# Changing a nanobody against a DUF2267 protein

The target is a DUF2267 domain-containing protein from Methanobacterium.

Target sequence: MVKTAFSSIEKSTQKTKEWLHEMQDDLGWEDENMVYIAFRSVIQTLRDRLPLEEAIELGDELPMVMKGIYYEGYSTRHKPDKIKNREEFFQKVQEKTPKRPIKTEEATRAVFHLLENRLGGAGEIKQVRSNLPKDIQNLWKSSTSKK

Starting nanobody, numbered sequentially along the chain: QVQLVESGGGLVQAGGSLRLSCAVSGRTSDINIMGWFRQAPGKEREFVATILLLFDVELYADSVKGRFTISRDTAKNMVFLQMNSLKIEDTALYYCAVTRSSSAKALIRPEGMDYWGQGTQVTVSS

In silico complex, binder last:
Amino acid sequence: MVKTAFSSIEKSTQKTKEWLHEMQDDLGWEDENMVYIAFRSVIQTLRDRLPLEEAIELGDELPMVMKGIYYEGYSTRHKPDKIKNREEFFQKVQEKTPKRPIKTEEATRAVFHLLENRLGGAGEIKQVRSNLPKDIQNLWKSSTSKK
Amino acid sequence: QVQLVESGGGLVQAGGSLRLSCAVSGRTSDINIMGWFRQAPGKEREFVATILLLFDVELYADSVKGRFTISRDTAKNMVFLQMNSLKIEDTALYYCAVTRSSSAKALIRPEGMDYWGQGTQVTVSS
């Protein structure tokens, strides 16, 4: 049928919902708002920790609607956040959810798993992972390593 | 077709300031990225500051963060570079560039730009 003038927005919204539902299934959370907040908080914390080139390249891989979530509030005028370990990463994630504590490790693992599942065929995810401290890299366990 | 004309270069003492301007004309409605690159004698052209227009994301090279500010006037199709606390190392030919590409390469690599200005010389003396 004839596509609407906004068909690309509709397609990106559909893709974004598919990604968030996959994350929701992985987490087992019933509250979709919490899934969205977890995604936003983790992906923006990752954005802020990555070197400039990797942050922009990761953004290129995201569906259009998710790019909007990813880039909201991004500024490179300051140095990337100095995050040395998972506890600091989790603290930054929690700072982006001040009204609702979340299970930050669980959320972080789910987002990293989502990125690996959706983008793992592209070299950008390997580069993103390699740019993180080893303590944080260990959160990127493959889906086949689950028990 | 897009044309770019830089202005505002010149000689300035270290610690001083300059403001570069770039007038962009032609078919500009689908430009996605605009910004500034520079080339010092004997060196390759390098990223200075760019804007990803759709998301209003400003990017800066590490060497200029905190000293340079990119901005634009959408109504007049102009992009600017405010350069403060200038150093001898900032001496270069400064280029305005734009592209219709939304690739990350265009934000930080000269190879990603579609259209270039002629350049304006900035010379910083001690």

All structures and binding effects here are predictions from computer models, not measurements.

## Round 1: L52P+E58F+S102P

Q: Is L52P+E58F+S102P predicted to bind more tightly than the starting design?

A: No, less tightly. In CDR2, binder L52 rests against target Y71, while binder E58 forms a backbone hydrogen bond to target T76 and a salt bridge with R77. Binder S102, in CDR3, grazes target D60. The variant cannot be placed reliably. Proline restricts the backbone and phenylalanine removes a charge, but their effects cannot be separated. The start remains the working design.

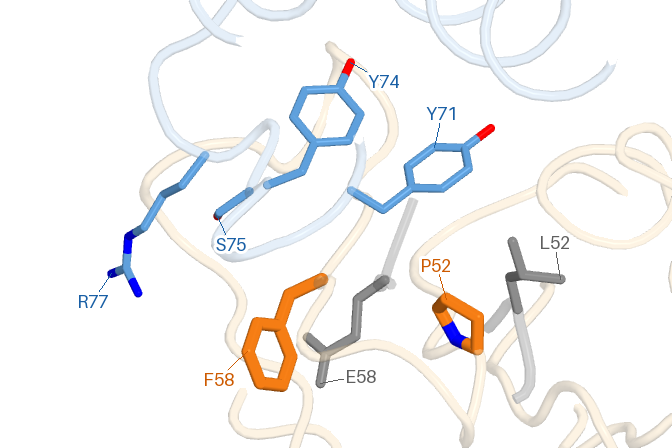
E58F and L52P near target Y71, Y74, S75 and R77, with old side chains gray, new ones orange and target residues blue. These views use one predicted model apiece and draw its polar contacts as dashes; the text counts only contacts that most of the models share.

## Round 2: A104I

Q: Would A104I alter predicted binding relative to the working design?

A: Yes, it weakens it. Binder A104, in CDR3, nestles against target I56 and E57, and its backbone hydrogen-bonds to D60. Isoleucine gives no dependable model of the complex, perhaps because a bulkier side chain crowds this close approach. Alanine stays.

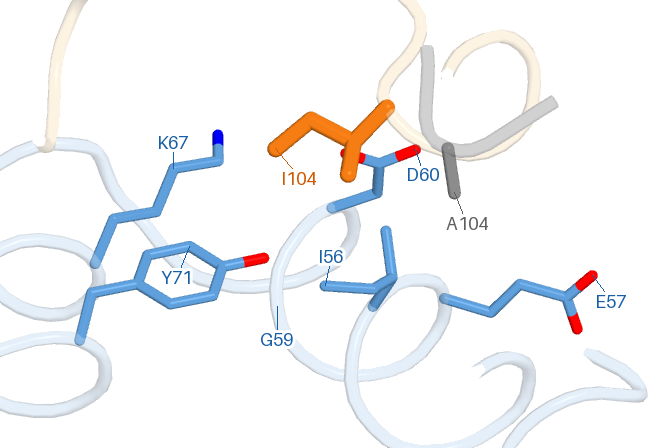
A104I, laid onto the earlier pose, near target I56, E57 and D60.

## Round 3: F55I+A104K

Q: What is the predicted binding consequence of F55I+A104K?

A: Reduced binding, so both changes are dropped. Binder F55, in CDR2, lies against target K67, G68 and Y71, where glycine's lack of a side chain may make room for a flat ring. The variant removes that ring, enlarges binder A104 and has no clear placement. Either change could be responsible.

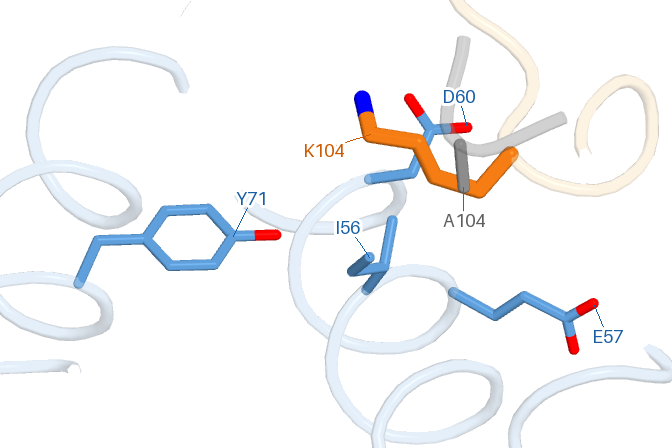
A104K near target I56, E57, D60 and Y71.

## Round 4: L59K+A104V+L107M

Q: Is L59K+A104V+L107M expected to bind more tightly than the working design?

A: No, less tightly. Binder L59 (CDR2) touches target L52 and I56, and binder A104 and L107 (CDR3) also meet that isoleucine. The variant's position is uncertain. A charge on this hydrophobic patch could be costly, as could extra bulk at 104. Nothing is kept.

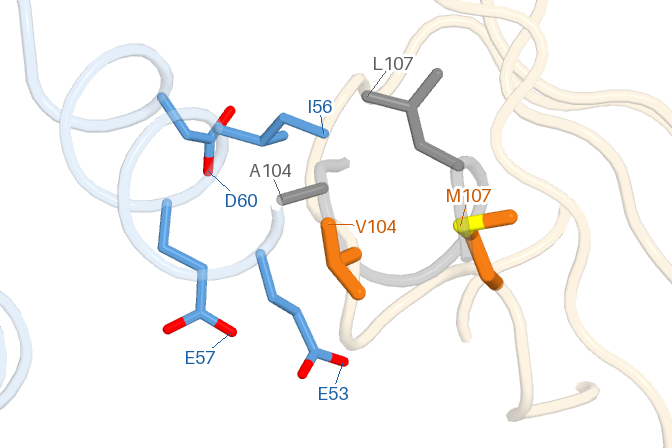
A104V and L107M near target E53, I56, E57 and D60.

## Round 5: I108F

Q: Would I108F make a difference to predicted binding?

A: Yes, it strengthens it. Binder I108, in CDR3, touches only target E53. Phenylalanine keeps that contact and also reaches target L52 and I56, probably covering more of the hydrophobic patch. I108F enters the working design.

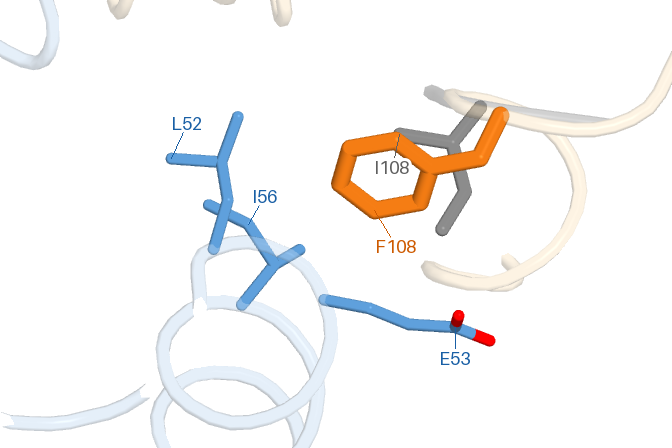
I108F beside target L52, E53 and I56.

## Round 6: L52V+L59I

Q: What does L52V+L59I do to predicted binding?

A: It greatly reduces it. Binder L52 meets target Y71, and binder L59 meets target L52 and I56; after the changes, no trustworthy arrangement emerges. Both replacements are hydrophobic but branch closer to the backbone, suggesting that shape matters at one or both sites. The leucines stay.

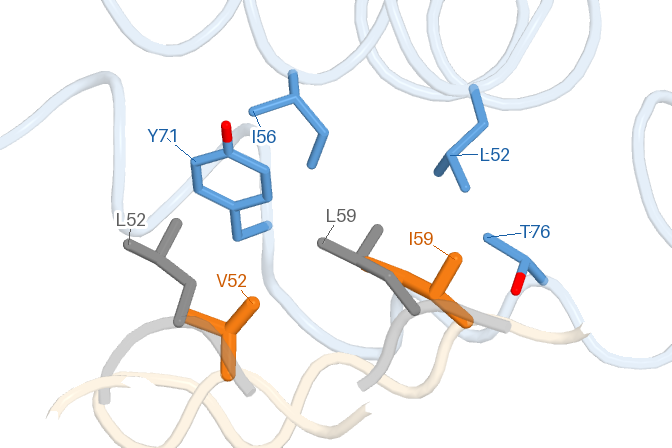
L59I and L52V near target L52, I56, Y71 and T76.

## Round 7: S102G

Q: Is S102G predicted to bind more tightly than the working design?

A: No, about as tightly. Serine and glycine at binder position 102 both only brush target D60, so the hydroxyl seems to contribute little. The change is not adopted.

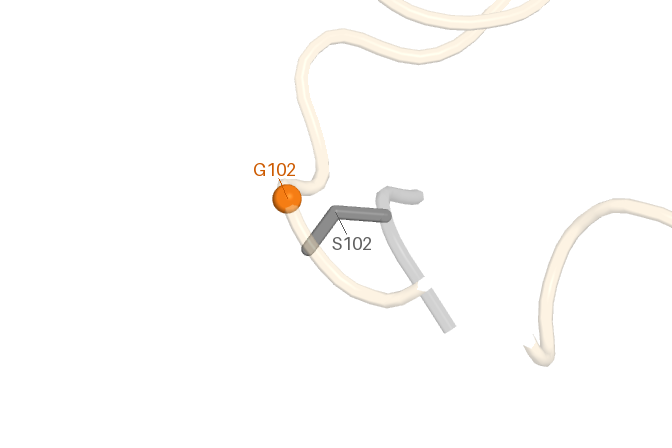
S102G, with no target residue close enough to be drawn.

## Round 8: F55K+L59F+A104Y

Q: Would F55K+L59F+A104Y shift predicted binding?

A: Yes, it becomes much weaker. The changes remove the binder's ring beside target G68 and Y71, enlarge the residue facing target L52, and put tyrosine where alanine fits against target I56 and E57. The variant cannot be positioned with confidence, and lost contact or crowding could each explain that. It is set aside.

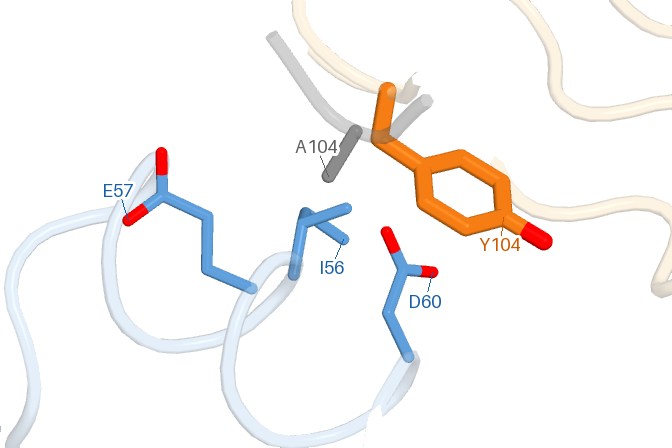
A104Y, laid onto the earlier pose, near target I56, E57 and D60.

## Round 9: V57L

Q: What is the expected effect of V57L on binding?

A: Essentially unaltered binding. Binder V57, in CDR2, sits against target Y71 and Y74. Leucine keeps both and extends to target I56, yet the added contact brings no clear gain. Valine stays.

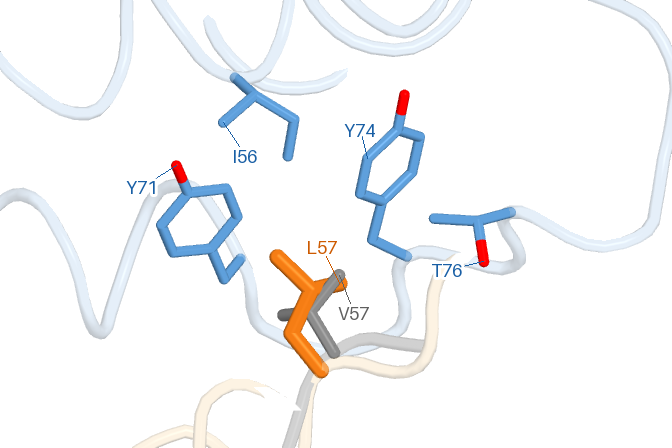
V57L among target I56, Y71, Y74 and T76.

## Round 10: N32A+K105W

Q: Is N32A+K105W modelled to bind more tightly than the working design?

A: No, less tightly. Binder position 32, in CDR1, has no consistent target contact before or after. Binder K105, in CDR3, lies against target E57, and tryptophan loses that contact. Removing a positive charge beside an acidic surface may hurt, though N32A could act indirectly. Neither is kept.

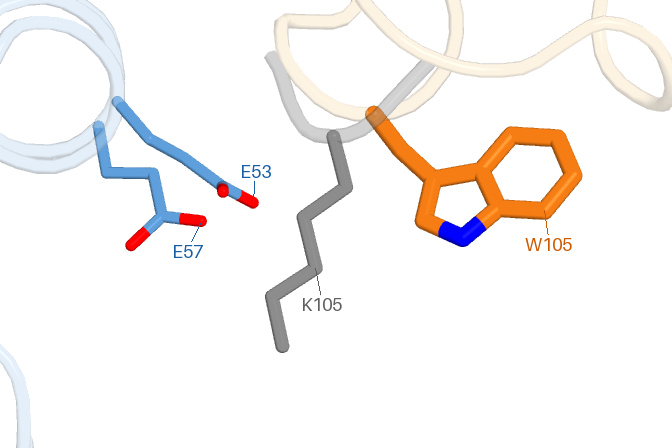
K105W near target E53 and E57.

## Round 11: F55D+L59M+F108H

Q: Would F55D+L59M+F108H affect predicted binding?

A: Yes, it weakens it sharply, and all three are discarded. Binder F55 covers target K67, G68 and Y71, while binder L59 and F108 share target L52 and I56. The variant has no reliable placement. Aspartate and histidine are more polar than phenylalanine and may suit these surfaces poorly, but no change is tested alone.

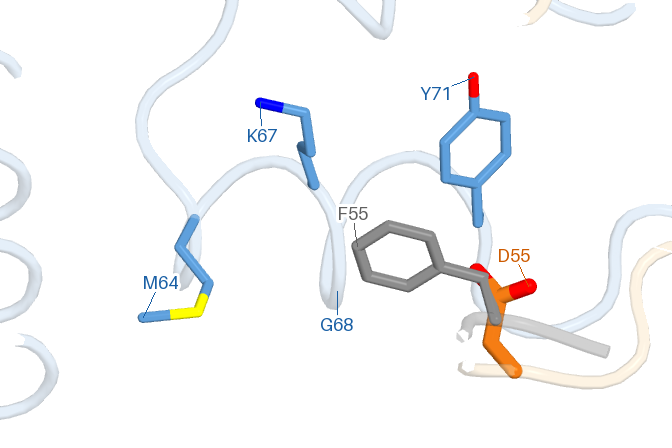
F55D, laid onto the earlier pose, near target M64, K67, G68 and Y71.

## Round 12: V57A+E58F+F108W

Q: What is the predicted binding consequence of V57A+E58F+F108W?

A: Enhanced binding, and all three join the working design. Binder A57 still touches target Y71 and Y74. Binder E58 has by now only its backbone hydrogen bond to target T76; F58 pairs backbone to backbone with both Y74 and T76, and leans on S75. Binder W108 keeps target L52 and E53 but loses I56.

Elsewhere, binder F47 gains contact with target L52, binder L59 with target Y74, and binder Y60 a backbone hydrogen bond to target T76. Binder R109 loses a salt bridge with target E53. A closer fit along the target's loop may explain the gain, though no single change can be credited.

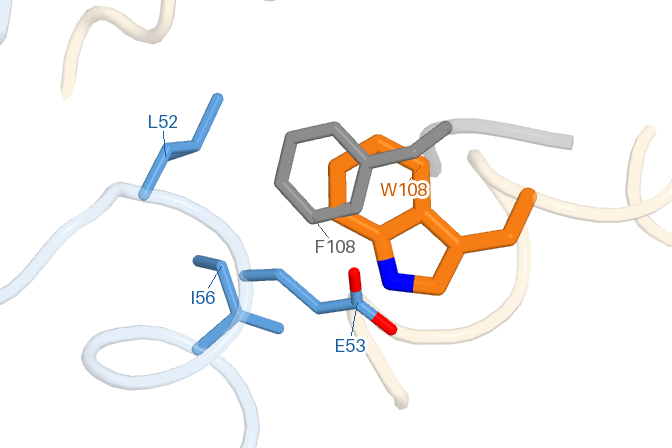
F108W beside target L52, E53 and I56.

## Round 13: W108L

Q: Is W108L predicted to bind more tightly than the working design?

A: Yes, more tightly. Binder W108 touches target L52 and E53, whereas leucine touches E53 and I56. Binder G66, in the framework, also gains a backbone hydrogen bond to target R77. Taken with round 5, this suggests that fit against target I56 matters more than sheer size. Leucine is carried forward.

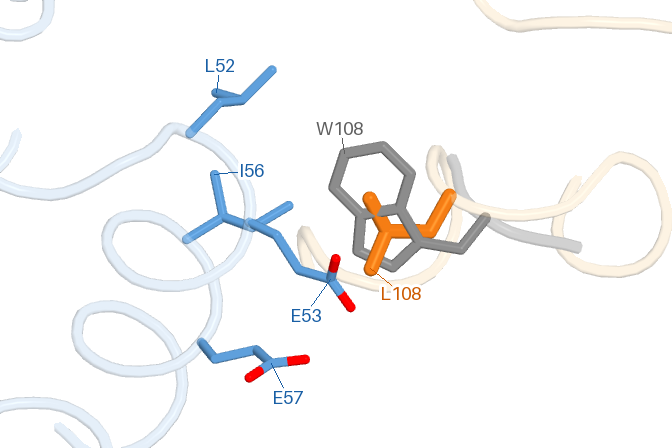
W108L beside target L52, E53, I56 and E57.

## Round 14: S103K+E111D

Q: Would S103K+E111D alter predicted binding?

A: Yes, it weakens it. Binder S103, in CDR3, hydrogen-bonds to target D60, which the lysine only skims. Binder position 111 has no stable target contact with either residue. The lost bond may outweigh a new contact between binder L108 and target L52, or E111D may disturb CDR3. Both changes are dropped.

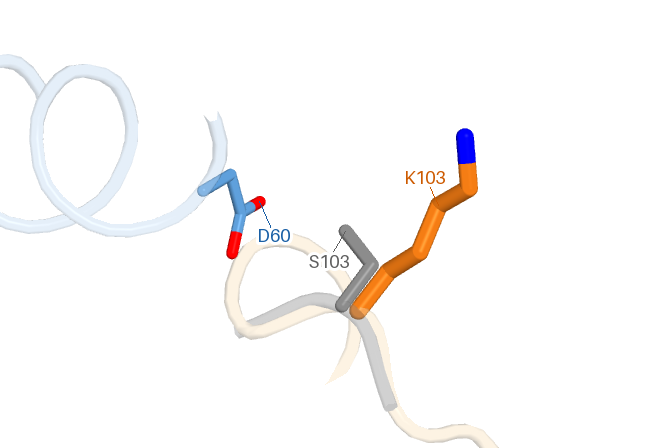
S103K near target D60.

## Round 15: K105N

Q: What does K105N do to expected binding?

A: It greatly reduces it. Binder K105 now lies against target E57 and D60, with a backbone hydrogen bond to D60. Asparagine leaves no dependable model of the complex. Like tryptophan earlier, it lacks lysine's positive charge and flexible chain, which plausibly suit these acidic neighbours. Lysine stays.

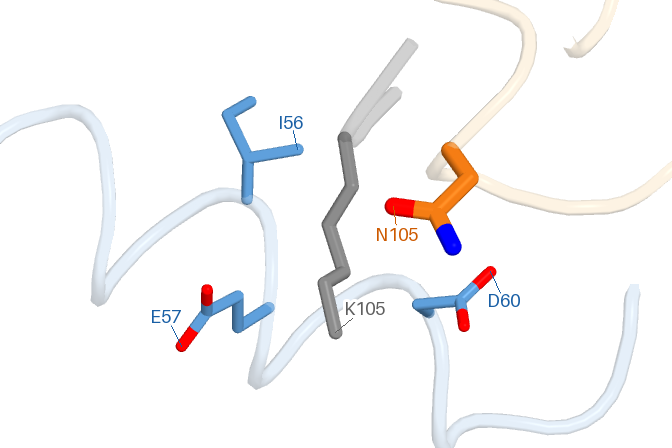
K105N near target I56, E57 and D60.

## Round 16: S102P+S103K

Q: Is S102P+S103K predicted to bind more tightly than the working design?

A: Yes, more tightly, and both are kept. Binder S102 has no steady contact at this stage, while P102 lightly touches target D60. Binder S103 hydrogen-bonds to D60; K103 rests against that residue and bonds to its backbone. Binder A104 loses contact with target I56, and binder K105 with target E57.

Proline may stiffen CDR3 in a shape that positions the lysine. Each change appears earlier in a weaker combination, so context seems to matter, and neither earns the credit alone.

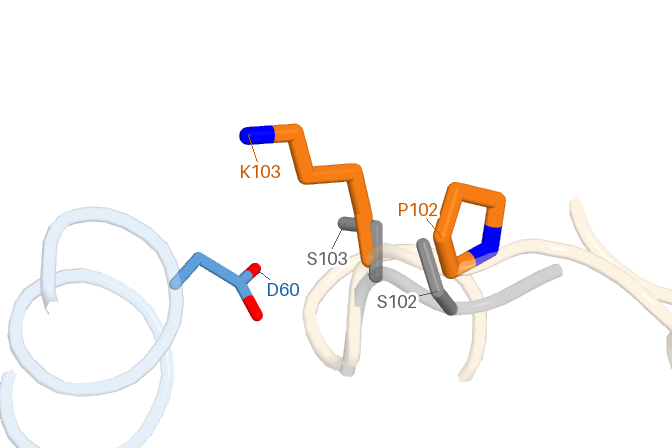
S103K and S102P near target D60.

## The final design

Round 16 gives the best design overall, carrying V57A+E58F+S102P+S103K+I108L. It is predicted to bind far more strongly than the start, with a confidently modelled interface.

Final sequence: QVQLVESGGGLVQAGGSLRLSCAVSGRTSDINIMGWFRQAPGKEREFVATILLLFDAFLYADSVKGRFTISRDTAKNMVFLQMNSLKIEDTALYYCAVTRSPKAKALLRPEGMDYWGQGTQVTVSS

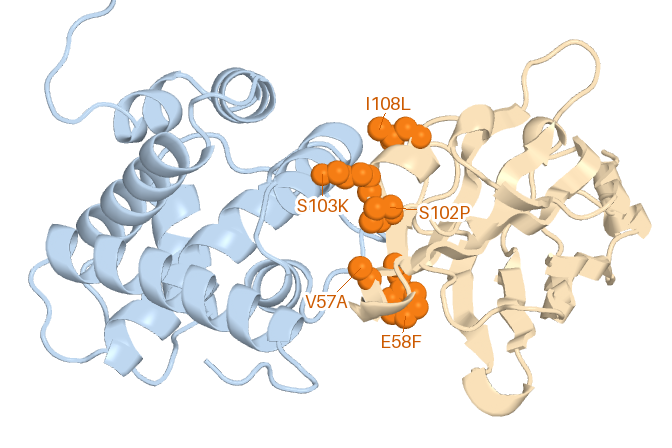
The final complex, with the target pale blue, the binder pale orange and side chains that differ from the start as orange spheres.

## What this target wants from a binder

On the target's helical patch of L52, E53 and I56, the predictions favor well-fitted hydrophobic side chains: binder F47, L59, L107 and especially L108. Around target K67, G68 and Y71, they favor keeping binder F55 and L52, although replacements there are only tested in combinations. Binder position 57 accepts alanine, valine or leucine.

Along the target loop from Y74 to K79, the favored design relies largely on hydrogen bonds involving backbone atoms, through binder F58 and framework residues Y60, K65, G66 and F68. The starting salt bridge from binder E58 appears dispensable.

At target D60, the predictions favor binder K103 together with P102, a small alanine at 104 and lysine at 105, the last two bonding through their backbones. They argue against enlarging binder A104 or replacing K105 and, less firmly, against polar or charged residues at binder positions 55, 59 and 108.